Engineer: The target is a 14.7 kDa heat shock protein from Brassicaceae, or possibly one domain of it: MSRNMEVNAGSSGEIPSPIRNRFQKSGSQAVYEVTETKKSCVTRVDMPGCPESDLTYWVDANNVHFFADEPAMPEYENAGRKYGGSMIFNPEAYDVKKTKVKLINGVLWITVPKIPGKNASINVKERILHY

The starting design is a 94-residue minibinder: QSFEDFLEIFPEGEREEVRELLRAVAREYVELWRASGGKESPLDFFYRTFVDSYFDFKDAVVERFPYVRYTLGKKEHRDIYVEMKRVFLELARQ

Folding the sequences together gives this model.
Amino acid sequence: MSRNMEVNAGSSGEIPSPIRNRFQKSGSQAVYEVTETKKSCVTRVDMPGCPESDLTYWVDANNVHFFADEPAMPEYENAGRKYGGSMIFNPEAYDVKKTKVKLINGVLWITVPKIPGKNASINVKERILHY
Amino acid sequence: QSFEDFLEIFPEGEREEVRELLRAVAREYVELWRASGGKESPLDFFYRTFVDSYFDFKDAVVERFPYVRYTLGKKEHRDIYVEMKRVFLELARQ
Repeated sequence: MSRNMEVNAGSSGEIPSPIRNRFQKSGSQAVYEVTETKKSCVTRVDMPGCPESDLTYWVDANNVHFFADEPAMPEYENAGRKYGGSMIFNPEAYDVKKTKVKLINGVLWITVPKIPGKNASINVKERILHY
Repeated sequence: QSFEDFLEIFPEGEREEVRELLRAVAREYVELWRASGGKESPLDFFYRTFVDSYFDFKDAVVERFPYVRYTLGKKEHRDIYVEMKRVFLELARQ
């Protein structure tokens, strides 16, 4: 175990997976955190420069999708960062229909409540896609 | 709001090519789904991979039509999602 291996580089044998890259350099890089609290799954995505008016989000089945664009700055030859992600929740543990979303001070907060009385852990971290 | 509304940011002569770029990306992801051995339903695979396919599509559009580099992608996110989902599922049934 002499080296810090390739976490995802060894996926060639099982199946092609979509690239999951938390620091993708292609126009969007988001620093984010996912935290399970007693009552919710809380996702924080740093989106400096993104106004709330450029945020779109929706729920489809047990998925939460969000996208936002930083405004372009052509004077710096900068097209603006693009943010996007999808989160897939266990519908027996989370009430995705009650998702709350807020973008404040360049930080996106997504809160997905747990269903009361259920103690299931989050499986969402394995399916979060980063940009 | 619809994918047709998104296409209106392009001159009429380019719109079919943009539609074909979306289809090409969707086809690429159907092939990835098939190569995965069919353990996931196509819909579950789409949900898991849409963000990647979405940005692959936008990158392809900017590569083909660089003039949209500074204007592409505002507010049309859901319309692209709906169309990509429709096309992906259509191709997966073939």

Where does it sit?

Analyst: Mostly across the target's strands. Binder helix 3 gathers F50, V51, Y54 and F55 around target F67. Binder helix 5 rests R78 and Y81 on target W58, and its K85 pairs with target D60. All structures and binding outcomes here are computed predictions, with nothing measured.

Engineer: The first step is S36I/H77L, in helices 2 and 5. What happens?

Analyst: The modelled interaction gets much weaker, so the starting design remains the incumbent. Binder S36 has no stable contact, while H77 leans on target F67. The variant cannot be placed reliably, which leaves the roles of the two new hydrophobic side chains unknown.

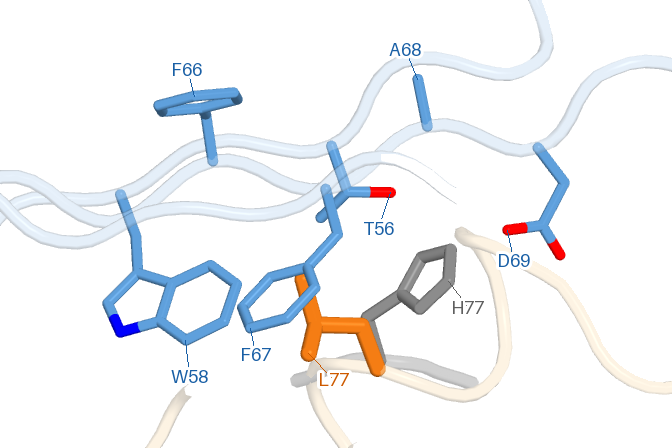
H77L overlaid on the earlier pose near target W58, F67 and D69, with the old side chain gray, the new one orange and target residues blue. Each close-up shows one of several predicted models, with close polar atoms joined by dashes; the description keeps to bonds found in a majority of the models.

Engineer: What about G38E/R48E, in a loop and helix 3?

Analyst: That is predicted to be advantageous and becomes the incumbent. Binder R48 only grazes target I88 and L129, whereas E48 packs against I88 and forms a salt bridge with target K125. An acid plausibly suits that lysine better, though E38, without lasting contacts, may also contribute. The binder shifts, bringing E28 to target K25 and L32 and F45 onto target F23, while K58 loses its bridge to target D69.

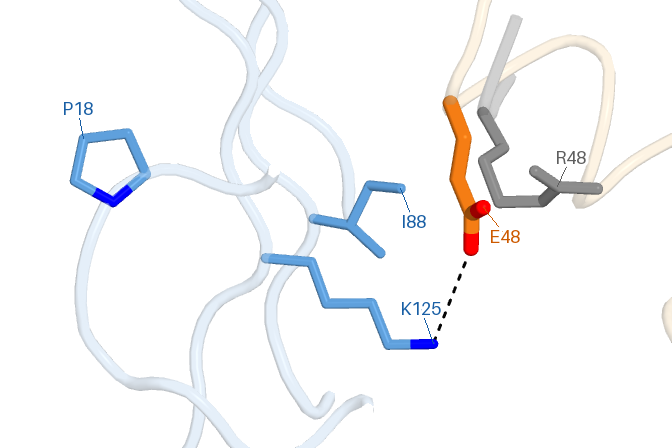
R48E beside target I88 and K125.

Engineer: How does Y70E/H77K fare, in helices 4 and 5?

Analyst: It is predicted to be very damaging. Binder K77 gains a salt bridge to target D69 and a hydrogen bond to the target D54 backbone, but E70 gives up the tyrosine's packing on target A72, N78 and A79. The binder also moves, pulling E28 off target K25 and L32 and F45 off target F23. Those losses may outweigh the gains.

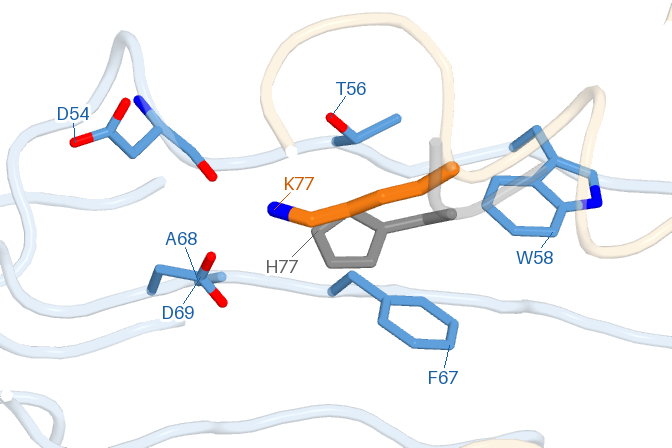
H77K among target D54, T56, F67 and D69.

Engineer: And T49S/Y54E/Y81F, across helices 3 and 5?

Analyst: The modelled interaction is far weaker, with no dependable placement. In the incumbent, T49 brushes target N21, Y54 lies against target F67, and Y81 hydrogen-bonds to target D60 and H65. Putting a charge beside F67 or removing the Y81 hydroxyl could each be costly.

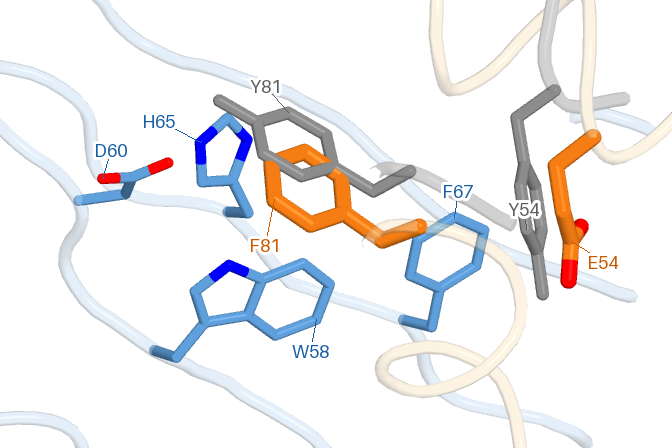
Y81F and Y54E with target W58, D60, H65 and F67.

Engineer: What does E28R/Y70G/K74R do, in helices 2, 4 and 5?

Analyst: It weakens the modelled interaction greatly. Two salt bridges disappear, from binder E28 to target K25 and from binder K74 to target D54, and glycine cannot replace the Y70 packing. R74 stays positive but only skims D54 in the shifted pose, while R28 may be repelled by K25.

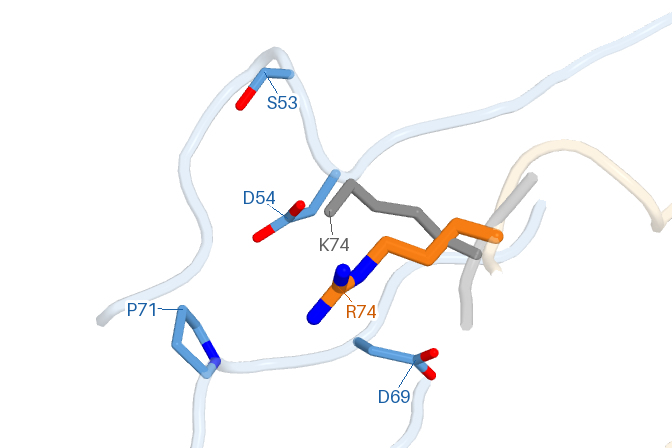
K74R near target S53, D54 and D69.

Engineer: Next is D44E/K58E/H77K, in helices 3 and 5.

Analyst: The modelled interaction gets stronger, and all three mutations carry forward. Binder K58 hardly reaches target D69, but E58 bridges to target K82. Binder K77 keeps the histidine's contact with target F67 and pairs with D69; position 44 stays off the interface. The two new charge pairs probably help. H77K also appears in the third step, so its company evidently matters.

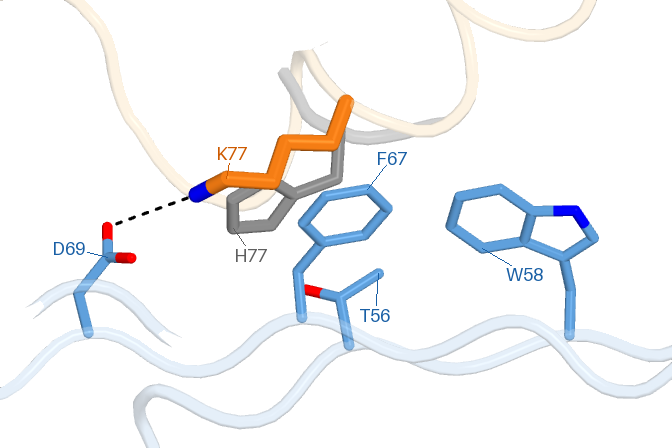
H77K with target T56, W58, F67 and D69.

Engineer: What comes of Y47L/E48Q, both in helix 3?

Analyst: The pair is predicted to be highly damaging. Binder L47 still touches target N63 and I88 and adds a backbone hydrogen bond to target S86. Neutral Q48, however, loses the bridge to target K125. The pose changes, and binder E28, L32 and F45 release the target loop holding F23 and K25, a likely part of the cost.

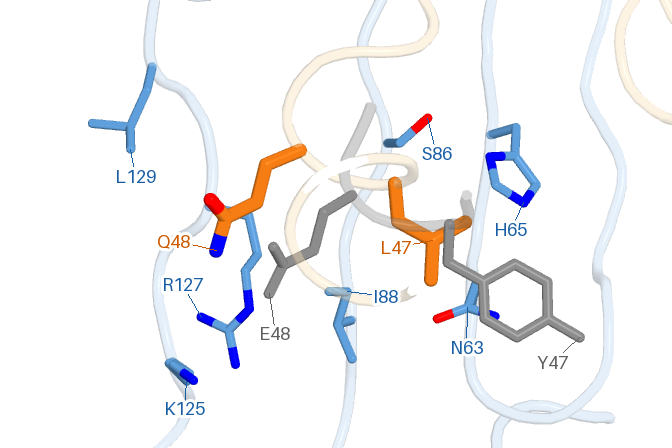
Y47L and E48Q near target N63, S86, I88 and K125.

Engineer: And F45M/E48V, in the same helix?

Analyst: Here the modelled interaction gets weaker. Binder M45 loses the ring-to-ring packing that F45 makes with target F23. V48 still meets target I88 but cannot pair with target K125. Either loss could account for the decline.

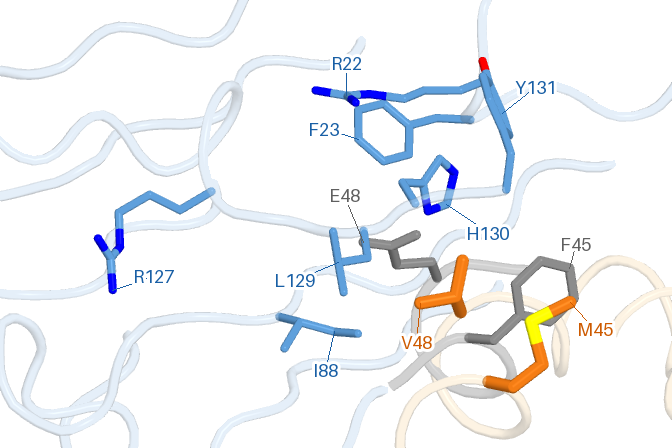
E48V and F45M with target F23, I88 and R127.

Engineer: How about Y47F/E48Q/K85R, in helices 3 and 5?

Analyst: A much weaker modelled interaction results. Binder R85 preserves the bridge to target D60, and F47 packs against target D60, N63 and H65. But Q48 again lacks the bridge to target K125, and the same loop contacts vanish as the binder moves. That casts suspicion on E48Q, though it never appears alone.

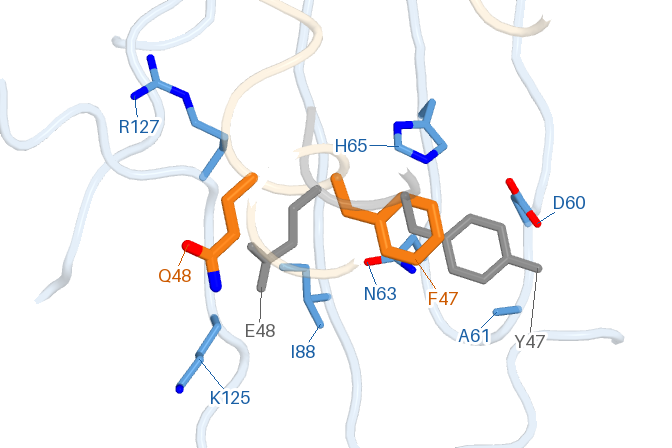
Y47F and E48Q among target D60, N63, I88 and K125.

Engineer: What follows from Y47A/G73K, in helix 3 and a loop?

Analyst: This step is predicted to be advantageous, giving a new incumbent. Binder A47 leaves target N63 but keeps target I88, and position 73 has no persistent contact either way. Binder E40 now pairs with target K125 in place of E48, F50 reaches target H65 and K77 reaches target T56, although Y81 loses its hydrogen bond to H65. The smaller side chain may let helix 3 settle more snugly, but its effect is not separated from that of G73K.

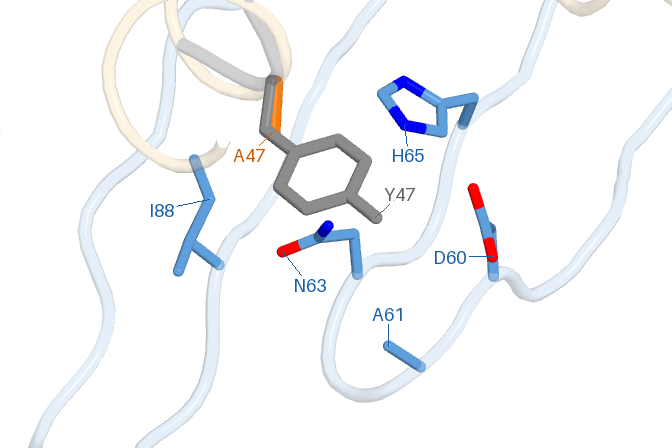
Y47A beside target N63, H65 and I88.

Engineer: What is the prediction for E48R/E58A, in helix 3?

Analyst: The modelled interaction becomes much weaker. Binder R48 scarcely meets target I88, where E48 packs, and A58 loses the bridge to target K82. The binder shifts and breaks its E28 and E40 bridges too. Removing two acids facing a lysine-rich surface is a plausible cause.

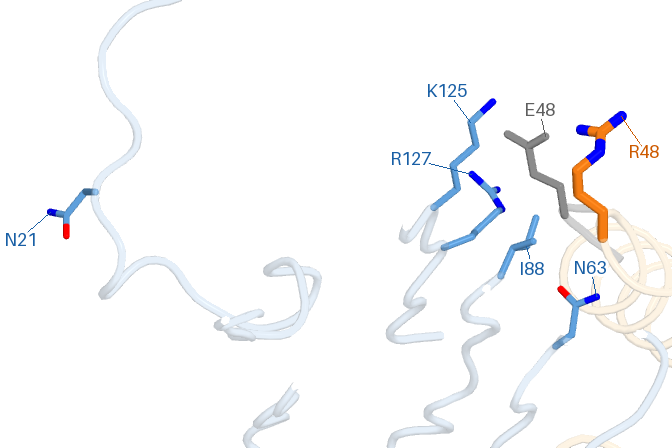
E48R near target I88, K125 and R127.

Engineer: And Y29D/F50P, in helices 2 and 3?

Analyst: They are predicted to be severely damaging. Binder F50 nestles among target W58, H65 and F67, whereas P50 only brushes target H65 and S86. Proline removes that aromatic packing and may distort the helix. Binder D29 also loses the tyrosine's faint contact with target F23, and the pose moves.

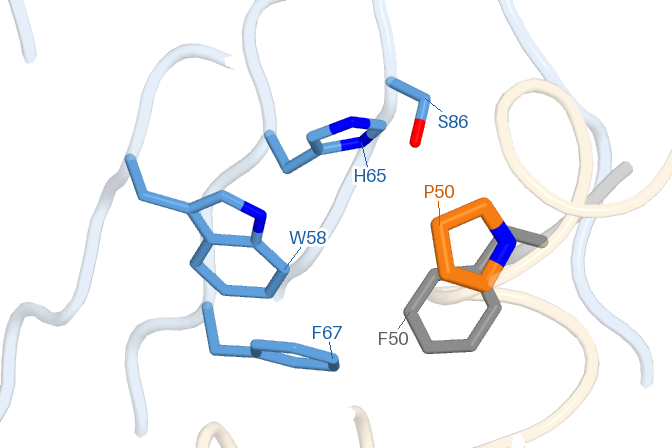
F50P with target W58, H65, F67 and S86.

Engineer: What about D52E/D56Q/R78Y, in helices 3 and 5?

Analyst: That is predicted to be tolerated, with little change, so the incumbent stays. Binder E52 keeps the bridge to target R127 and adds contacts, including a hydrogen bond to target N21. Q56 still touches target K25 but loses the charge pairing, and Y78 rests on target W58 as arginine does. Gains and losses may cancel.

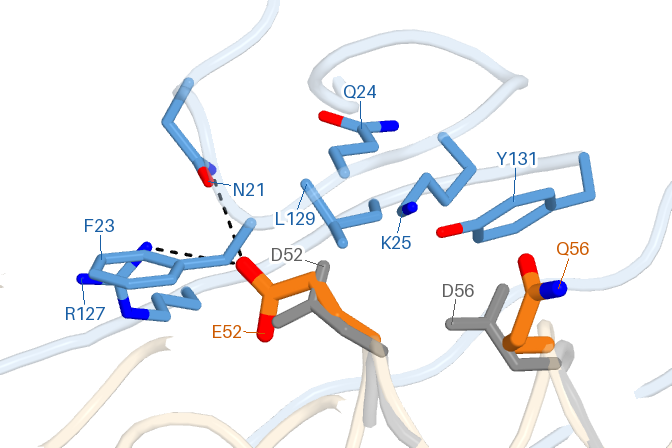
D52E and D56Q near target N21, F23, K25 and R127.

Engineer: How does E28A/Y81N turn out, in helices 2 and 5?

Analyst: The modelled interaction weakens sharply, and no trustworthy pose emerges. Alanine cannot make the binder E28 bridge to target K25. Asparagine is probably too short to replace Y81, which spans target W58, D60 and H65 and hydrogen-bonds to D60.

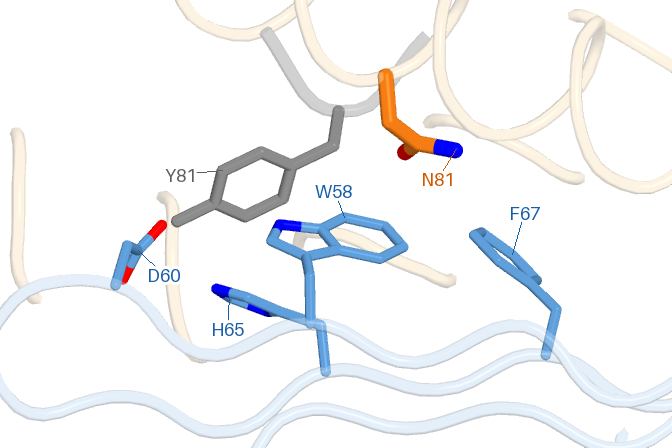
Y81N with target W58, D60 and H65.

Engineer: And F55M/E58W, in helix 3?

Analyst: This is predicted to be very damaging, leaving the binder's position uncertain. In the incumbent, F55 sits among target F67, K82, Y83, G84 and Y131, and E58 pairs with K82. Flexible methionine may fill that patch poorly, while tryptophan trades the charge for bulk.

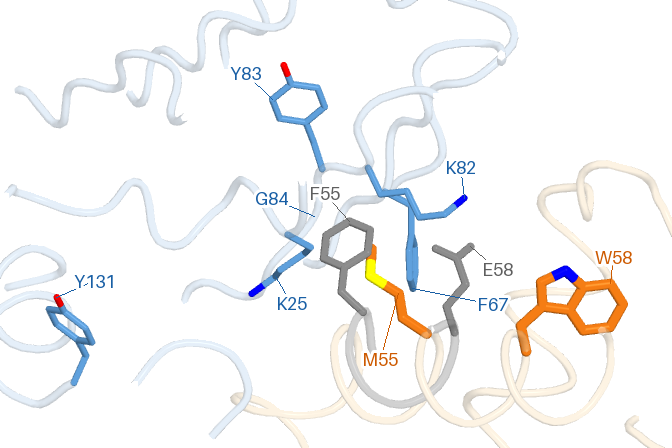
F55M and E58W beside target F67, K82, Y83 and Y131.

Engineer: What does E28I/R78K/K85E do, in helices 2 and 5?

Analyst: It leaves the modelled interaction far weaker. Binder K78 retains the contact with target W58, but I28 loses the bridge to target K25 and E85 the bridge to target D60, which may now repel it. In the altered pose, binder L32 and F45 also leave target F23.

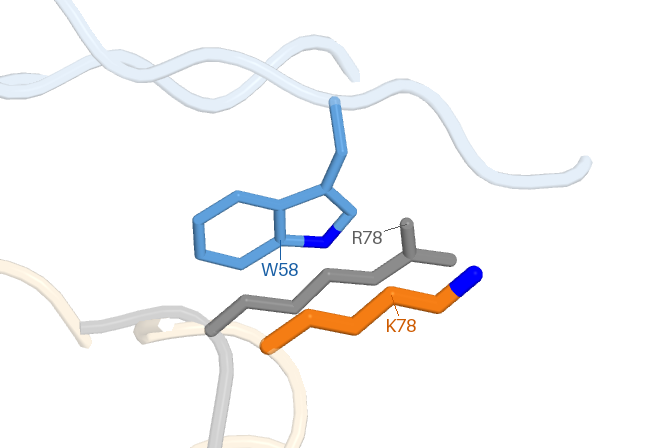
R78K against target W58.

Engineer: Which design comes out best overall?

Analyst: The one carrying G38E/D44E/Y47A/R48E/K58E/G73K/H77K. Its interface is confidently predicted, and its modelled interaction is much stronger than the starting design's. Its sequence is: QSFEDFLEIFPEGEREEVRELLRAVAREYVELWRASGEKESPLEFFAETFVDSYFDFEDAVVERFPYVRYTLKKKEKRDIYVEMKRVFLELARQ

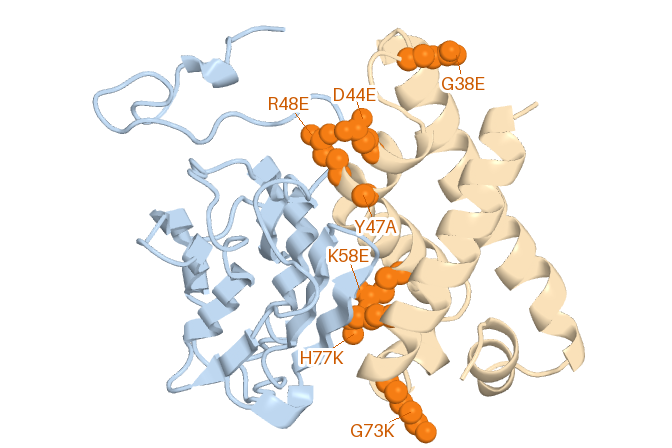
The final complex, with the target pale blue, the binder pale orange and side chains that differ from the start as orange spheres.

Engineer: So what does this target want from a binder?

Analyst: The predictions favor a largely aromatic core ringed by matched charges, though mutations come in groups, so individual roles are inferred. Binder F50, V51, Y54 and F55 cover the area around target F67, Y81 offers a ring to target W58 and a hydrogen bond to target D60, and L32 and F45 hold target F23. Beside target I88, a small residue at binder 47 and glutamate at 48 are favored.

Around that core, binder acids meet target bases: E28 and D56 with K25, E40 with K125, D52 with R127, and E58 with K82. Binder K77 and K85 answer target D69 and D60. The predictions argue against stripping the core's rings, putting proline in helix 3, or neutralizing or reversing the charges at binder 28, 48, 58 and 85.